# Substitutions in a minibinder against a Streptomyces DUF2690 protein

A tryptophan on a β-strand marks one end of the site on the target, a DUF2690 domain-containing protein from Streptomyces. The binder is a 91-residue minibinder.

Target sequence: MRIPALFGRTAVIAVASAALATGFTGSASAASRDGQDPISSGCSATAVTAASRALYAKGAQVGTVELRYSTACRTTWVRVYSDGPNFGGYVNRVQDGATQWCGGPSIAANGQETCFSAMLNDAGYTSWAAGYASDVIGYDESGTHTTSAY

Starting binder sequence: QEEELRLFLLRLIRRLRRRVGPSGGLTVNDPENMSLSELIQFLKENADFFKDISPETVEEFVEAYFNAPPSQRRQLRREFKQLAFPPAPEA

In silico complex, binder last:
Amino acid sequence: MRIPALFGRTAVIAVASAALATGFTGSASAASRDGQDPISSGCSATAVTAASRALYAKGAQVGTVELRYSTACRTTWVRVYSDGPNFGGYVNRVQDGATQWCGGPSIAANGQETCFSAMLNDAGYTSWAAGYASDVIGYDESGTHTTSAY
Amino acid sequence: QEEELRLFLLRLIRRLRRRVGPSGGLTVNDPENMSLSELIQFLKENADFFKDISPETVEEFVEAYFNAPPSQRRQLRREFKQLAFPPAPEA
């Protein structure tokens, strides 16, 4: 082995690379909140519904799609409420087409099925949400509809 | 209305089975083929696995459901789910 000092520098470079990678990964991920969870990030504490769209199947409202916005974090995500099991949605950022899809279903405090997505950074951007819902059996579906952009 | 209620109860039982897990002591074989009467009886016999359900609340729900006009059944289903399961955090 030619250069133990170079191998020691390789270890120092690895530490520096780990610090740079950690810095880049952490800084890039932290500066961009894309893909972060609205609850664990704390962003949902200042969340408002910036836009919403009622979802209908055969003339009866079966759900709602909401564009959620965190005023403190300036992030956005989708939330969907549905009477039935066939539901979902996504948020889309207009400027670059970035999307985040609703996660797995849960039961809301009001007894409906619900899901929400990870966030997109919306500082200086515009986003809209799309969603669909179904009746309690899942036979009558709304089709996919969008909110206004915010 | 009977099939609507049957499918609703079936979905509640499927959700319960997922929460309890295979080692949790809940036994149900082929719930997809159970009649409405069998699903109601299953709920009553296994009420203690749910958050706030008793055999009496199952009976009251079923009676209310059949006596309600279609426009009110949506709210009855929501109220029963609120008794059956704790809500998840919402964002």

All structures and binding changes here are computed by a model, and none is measured.

At the start, binder helices 1 and 4 present basic side chains to target Asp83 and Glu113. The binder's C-terminal tail runs along target residues 107 to 109 and ends against target Trp77. Each mutant is made from, and compared with, the best design so far, called the incumbent.

## Phenylalanine 85 to methionine

Changing phenylalanine 85 to methionine in the binder's tail is predicted to leave binding about the same. The ring rests against target Ile107, whereas the flexible methionine finds no lasting partner, suggesting that this contact contributes little. The starting design remains the incumbent.

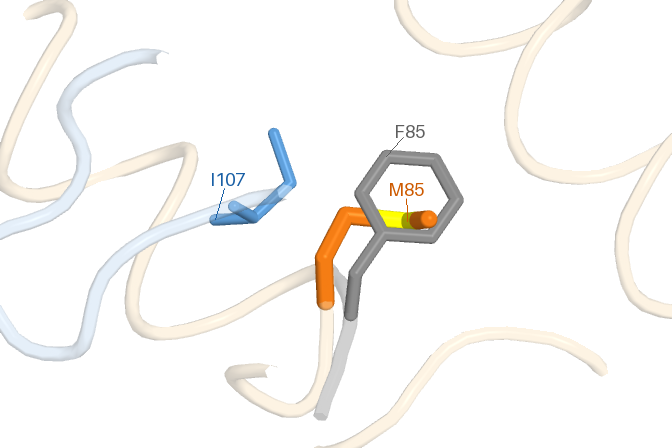
Phenylalanine 85 to methionine beside target Ile107, with the old side chain gray, the new one orange and the target's residues blue. Here and below, any dashes link polar atoms that lie close in one sampled model; some don't hold up in repeat predictions, and the text doesn't count them.

## Arginine 15 to leucine and alanine 88 to serine

Together, arginine 15 to leucine in helix 1 and alanine 88 to serine in the tail are predicted to boost binding greatly. Arg15 lies against target Ile107 and forms a salt bridge with target Glu113; leucine only grazes these residues and target Pro105. Ser88 keeps the alanine's backbone hydrogen bond to Ile107. Elsewhere, binder Arg11 loses its hydrogen bond to the target Val136 backbone, and binder Lys81 its salt bridge to Glu113.

Less crowding of positive charge might help, but the contacts do not explain the gain, and neither substitution can be credited alone. Both are carried forward.

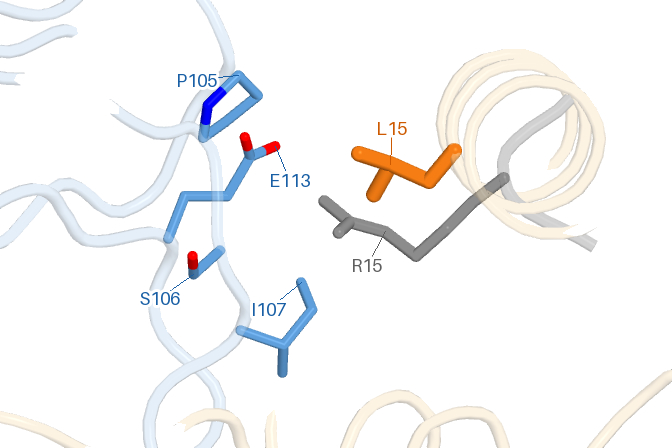
Arginine 15 to leucine, with target Pro105, Ile107 and Glu113.

## Alanine 91 to lysine

A change of alanine 91 to lysine, at the binder's C-terminus, is predicted to diminish binding sharply. Alanine nestles among target Pro38, Ile39, Trp77 and Phe116, its backbone hydrogen-bonded to target Arg68 and Trp77. Lysine loses Pro38 and Trp77, and its backbone bonds to Arg68 and target Arg79 instead. Although binder Ser88 gains hydrogen bonds, the mutant is dropped. A long cation probably suits this nonpolar, arginine-flanked pocket poorly.

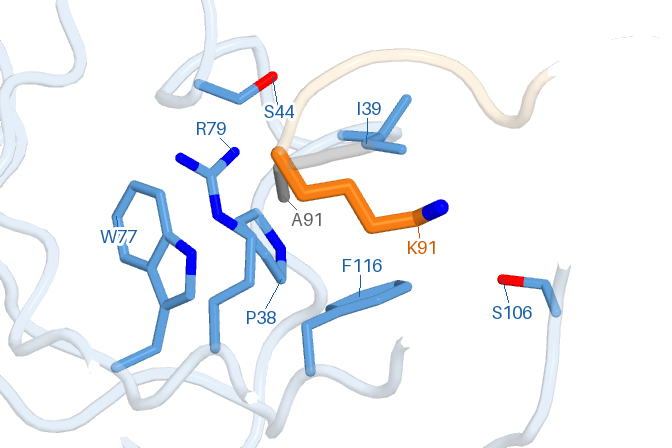
Alanine 91 to lysine, with target Pro38, Ile39, Trp77, Arg79 and Phe116.

## Arginine 11 to lysine

In helix 1, arginine 11 to lysine is predicted to diminish binding severely. Arginine touches target Pro85 and pairs with target Glu113, but with lysine the model cannot place the binder reliably. Positive charge alone appears insufficient here, though the cause of so large a loss is unclear. The incumbent stands.

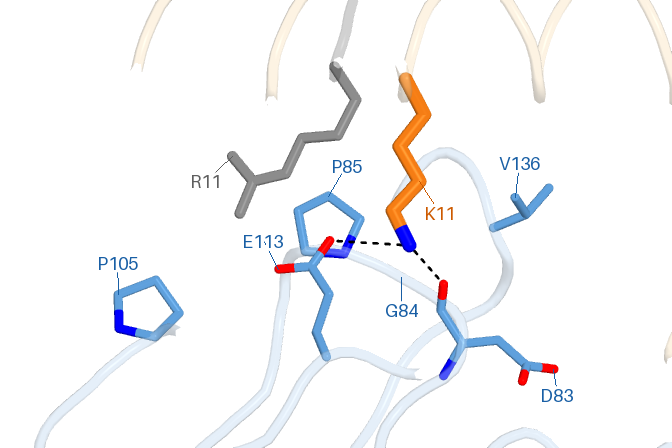
Arginine 11 to lysine, with target Pro85, Glu113 and Val136.

## Leucine 15 to arginine and proline 87 to glutamate

Combining leucine 15 to arginine in helix 1 with proline 87 to glutamate in the tail is predicted to diminish binding greatly. In the incumbent, Leu15 brushes target Pro105, Ile107 and Glu113, and Pro87 sits against target Ala109. The mutant has no dependable bound structure and is discarded. Both substitutions put charge beside nonpolar surface, but their effects cannot be separated.

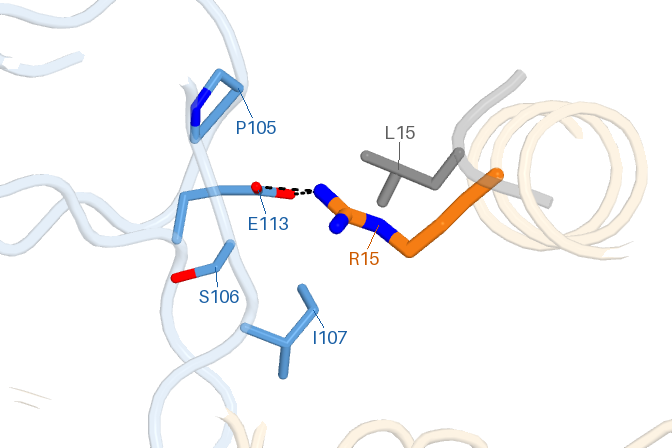
Leucine 15 to arginine, with target Pro105, Ile107 and Glu113.

## Arginine 11 to histidine

Arginine 11 to histidine, in helix 1, is predicted to boost binding. Histidine keeps the contact with target Pro85 and trades the salt bridge to target Glu113 for packing and a hydrogen bond with the same residue. Binder Arg74 and Arg77 also gain salt bridges to target Asp135, and binder Glu4 reaches target Val136. The compact ring may let the helices settle more favorably. This mutant becomes the incumbent.

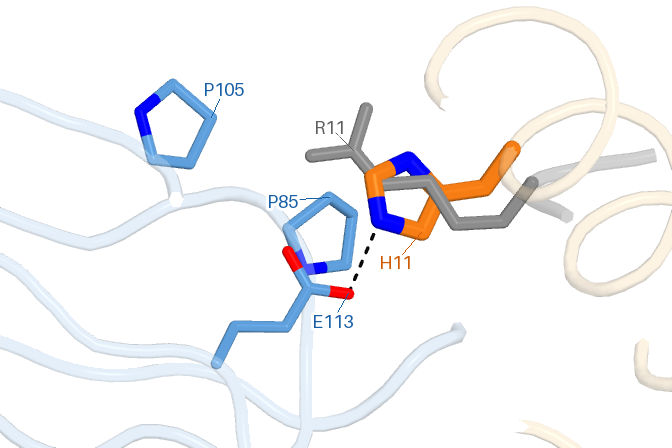
Arginine 11 to histidine, with target Pro85, Pro105 and Glu113.

## Lysine 81 to arginine

The model predicts that lysine 81 to arginine, in helix 4, boosts binding. In the incumbent, lysine once again forms a salt bridge with target Glu113 and hydrogen-bonds to the backbones of target Asp83 and Gly111. Arginine moves the salt bridge to Asp83, keeps the Gly111 bond and also lies against that glycine. Its broad guanidinium group plausibly spans the carboxylate and the backbone better than a single amine. The substitution is carried forward.

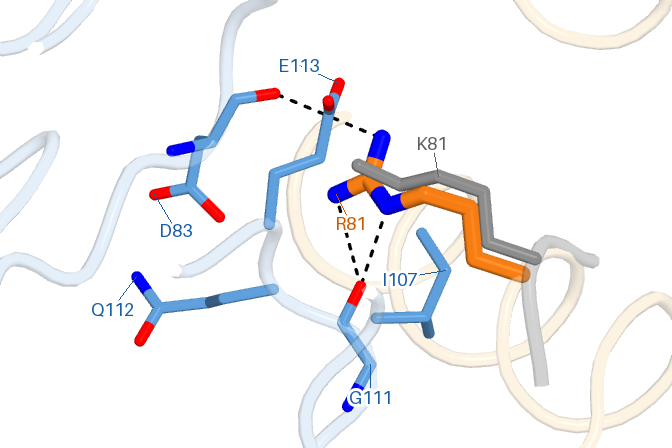
Lysine 81 to arginine, with target Asp83, Gly111 and Glu113.

## Proline 87 to isoleucine

With proline 87 to isoleucine in the tail, predicted binding is essentially unchanged. Isoleucine extends the contact from target Ala109 to Ala108, while binder Arg81 shifts its packing from target Gly111 to Ile107. The added nonpolar surface brings no evident benefit, and proline stays.

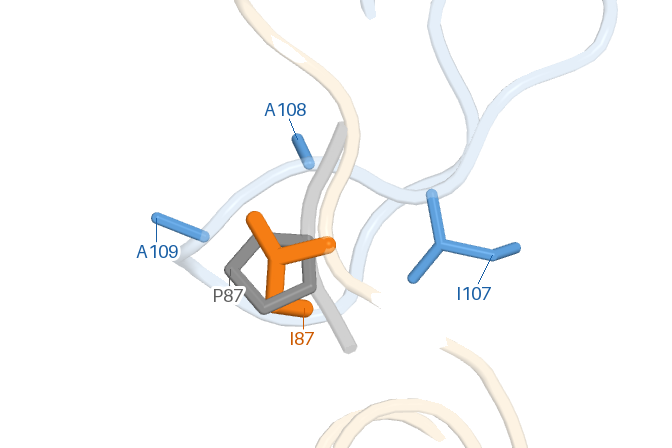
Proline 87 to isoleucine, with target Ile107, Ala108 and Ala109.

## Glutamate 4 to asparagine

Near the start of helix 1, glutamate 4 to asparagine is predicted to make little difference to binding. Glutamate touches target Val136, and asparagine touches both Val136 and Ile137. Neither forms a polar bond with the target, so the charge seems dispensable. The incumbent is retained.

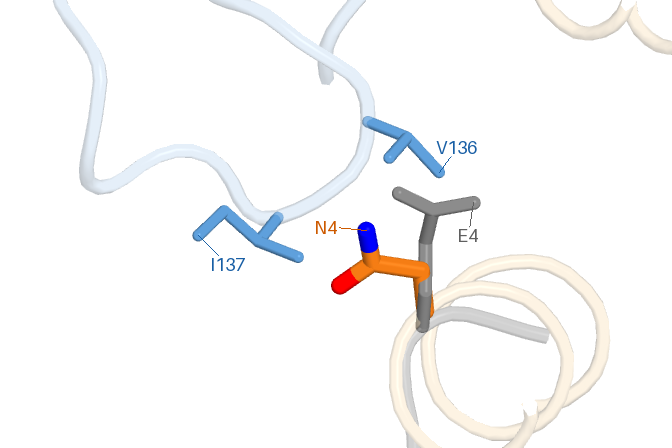
Glutamate 4 to asparagine, with target Val136 and Ile137.

## Glutamate 4 to aspartate

Glutamate 4 to aspartate is also predicted to leave binding level. The shorter acid exchanges target Val136 for Ile137, consistent with a permissive position at the rim of the interface. Glutamate is kept.

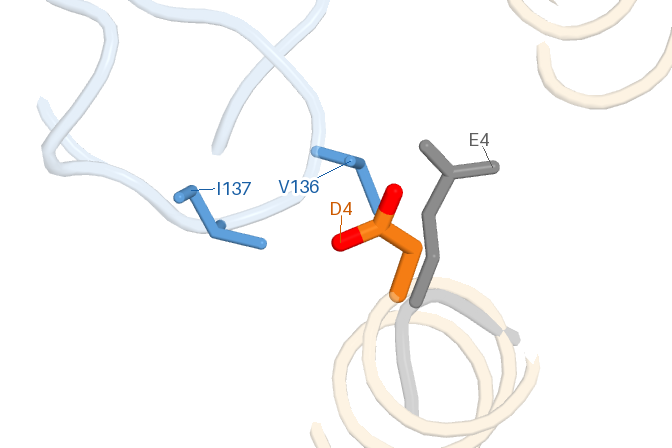
Glutamate 4 to aspartate, with target Val136 and Ile137.

## Arginine 18 to methionine and proline 87 to methionine

Pairing arginine 18 to methionine in helix 1 with proline 87 to methionine in the tail is predicted to diminish binding steeply. Arg18 leans on target Pro105 and Pro87 on target Ala109, but the mutant yields no trustworthy placement. Either the lost charge or the longer, more flexible tail residue could be responsible. Neither substitution is kept.

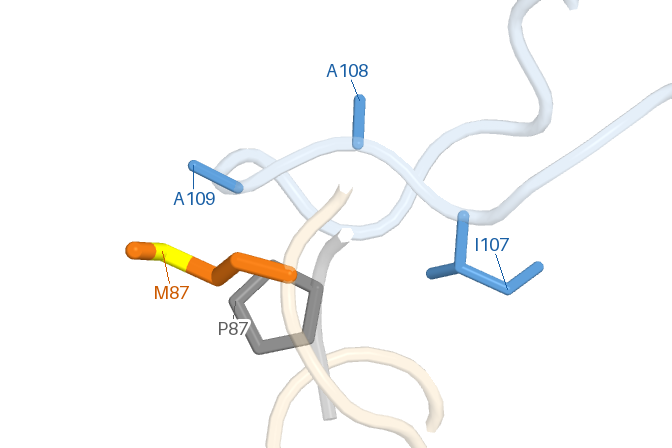
Proline 87 to methionine, with target Ile107, Ala108 and Ala109.

## Histidine 11 to threonine and glutamine 82 to lysine

Histidine 11 to threonine in helix 1, made with glutamine 82 to lysine in helix 4, is predicted to have little net effect on binding. Threonine still meets target Pro85 but lacks the hydrogen bond to target Glu113. Lysine stays against target Asn110 and Gly111 but loses glutamine's bond to the Ala109 backbone. Binder Leu15 now fits more closely against target Pro105, Ile107 and Glu113, which may offset those losses. The incumbent is unchanged.

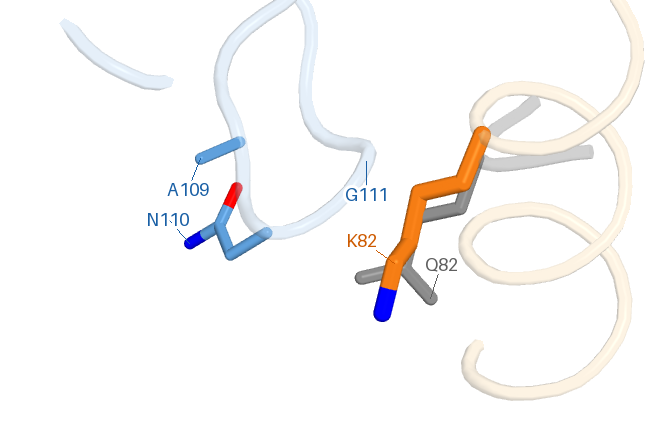
Glutamine 82 to lysine, with target Ala109, Asn110 and Gly111.

## Proline 87 to alanine

Predicted binding holds steady with proline 87 to alanine. The methyl group preserves the tail's contact with target Ala109, suggesting that proline's rigid ring is not required. The mutant is not adopted.

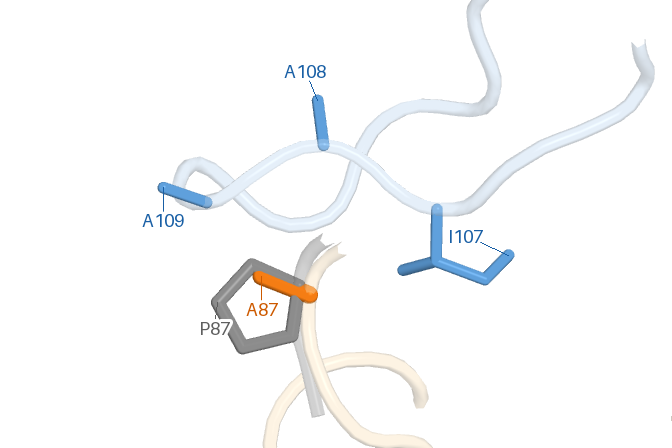
Proline 87 to alanine, with target Ile107, Ala108 and Ala109.

## Arginine 74 to asparagine

In helix 4, arginine 74 to asparagine is predicted to diminish binding. Arginine lies against target Asp83 and forms a salt bridge with it, whereas the short, neutral asparagine hardly reaches it. Binder Arg81 also loses its Asp83 salt bridge and its packing with target Gly111. Arg74 may therefore help hold the helix in position for its neighbor, and it stays.

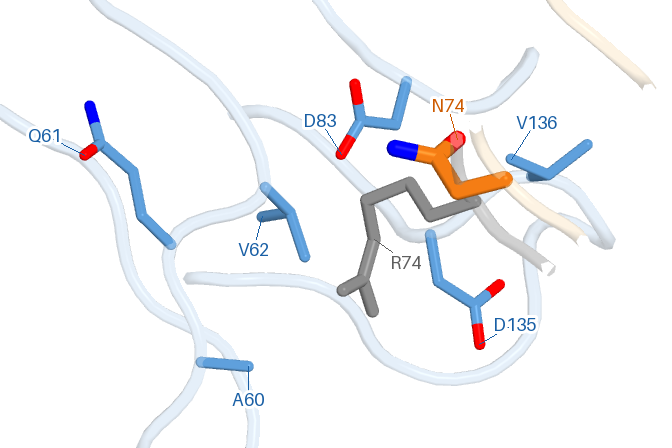
Arginine 74 to asparagine, with target Gln61, Asp83 and Asp135.

## Proline 87 to phenylalanine

Proline 87 to phenylalanine is predicted to diminish binding greatly. Like isoleucine, the ring adds target Ala108 to the tail's contact with Ala109. Binder Arg74 gains a bond to the target Gln61 backbone, but binder Arg81 loses its salt bridge to target Asp83, and binder Glu4 leaves target Val136. Since alanine and isoleucine are tolerated, aromatic bulk may nudge the binder out of position. Proline is retained.

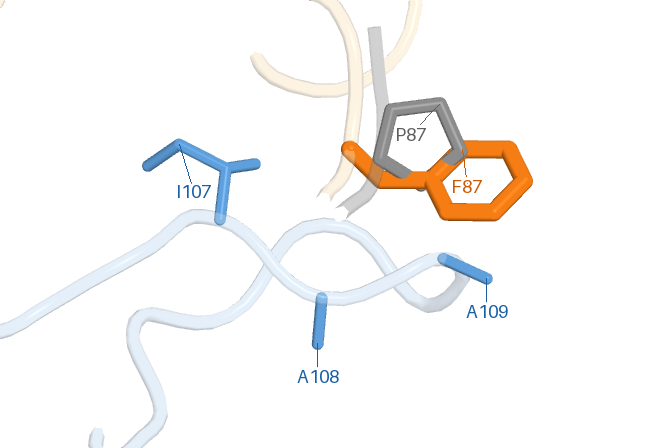
Proline 87 to phenylalanine, with target Ile107, Ala108 and Ala109.

## Alanine 91 to isoleucine

At the C-terminus, alanine 91 to isoleucine is predicted to leave binding much as it is. Isoleucine keeps target Pro38, Ile39 and Phe116, swaps packing with target Trp77 for Ser44, and preserves the backbone bonds to target Arg68 and Trp77. Binder Arg81 and Ser88 gain contacts with target Ile107. The pocket seems to accept a larger aliphatic group without rewarding it, so alanine remains.

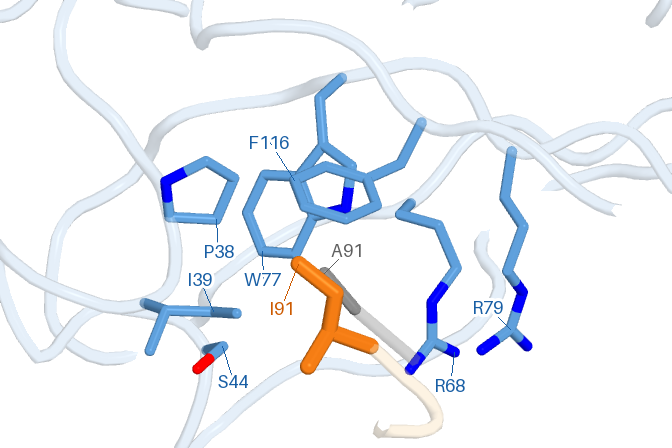
Alanine 91 to isoleucine, with target Pro38, Ile39, Ser44, Arg68, Trp77 and Phe116.

## Proline 86 to leucine and glutamate 90 to phenylalanine

In the tail, proline 86 to leucine together with glutamate 90 to phenylalanine is predicted to diminish binding severely. Pro86 only skims target Ile107, while Glu90 rests on target Ala108 and hydrogen-bonds to target Tyr81 and the Ala109 backbone. The mutant's position is too uncertain to assign contacts. Phenylalanine cannot make those bonds, but losing the proline may matter too. Both substitutions are dropped.

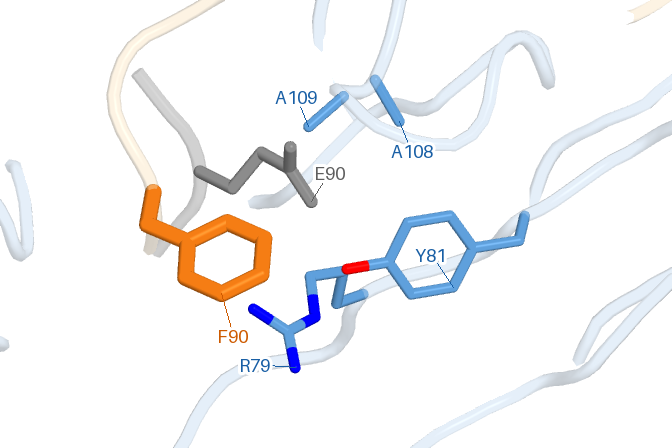
Glutamate 90 to phenylalanine, with target Arg79, Tyr81, Ala108 and Ala109.

## Glutamate 90 to lysine

Glutamate 90 to lysine, on its own, is predicted to diminish binding greatly, and no reliable complex emerges. Lysine cannot accept hydrogen bonds from target Tyr81 and the Ala109 backbone as the carboxylate can, and it would bring positive charge near target Arg79. This suggests that the tail needs an acceptor here. Glutamate stays.

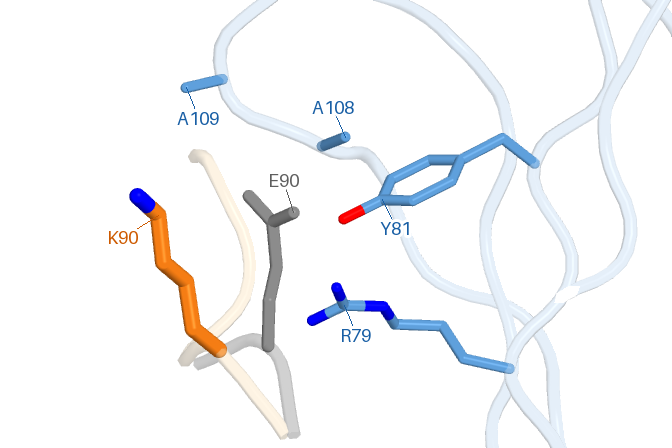
Glutamate 90 to lysine, with target Arg79, Tyr81, Ala108 and Ala109.

## The best design

The best design carries arginine 11 to histidine, arginine 15 to leucine, lysine 81 to arginine and alanine 88 to serine. Its interface is modelled with confidence, and together the substitutions are predicted to boost binding greatly over the start.

Final binder sequence: QEEELRLFLLHLIRLLRRRVGPSGGLTVNDPENMSLSELIQFLKENADFFKDISPETVEEFVEAYFNAPPSQRRQLRREFRQLAFPPSPEA

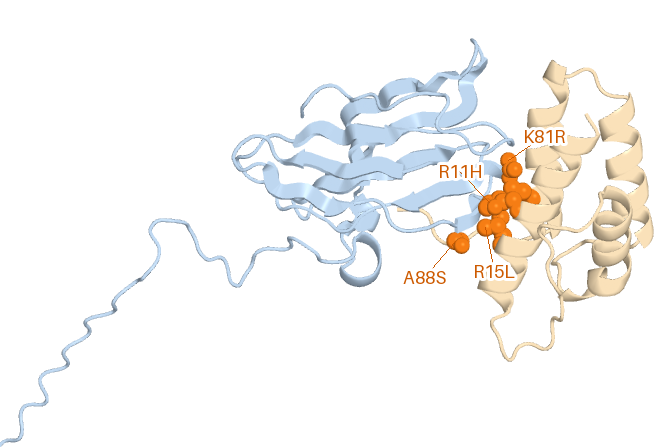
The final complex, with the target pale blue, the binder pale orange and the side chains that differ from the start as orange spheres.

## What the target wants from a binder

The predictions favor arginines on helix 4 around target Asp83. Binder position 74 does better with arginine than asparagine, and position 81 with arginine than lysine; binder Arg78 joins them, untested. On helix 1, facing target Pro85 and Glu113, histidine is favored at position 11 over arginine and especially lysine. Leucine 15 and serine 88 are supported as a pair.

In the tail, the predictions favor a backbone hydrogen bond from position 88 to target Ile107, glutamate at 90 to meet target Tyr81 and the Ala109 backbone, and alanine or isoleucine at 91 in the pocket by target Trp77. Position 87 accepts proline, alanine or isoleucine, while positions 4 and 85 tolerate the changes tried. The clearest things to avoid are lysine at binder positions 11, 90 or 91, phenylalanine at 87, and loss of the arginine at 74.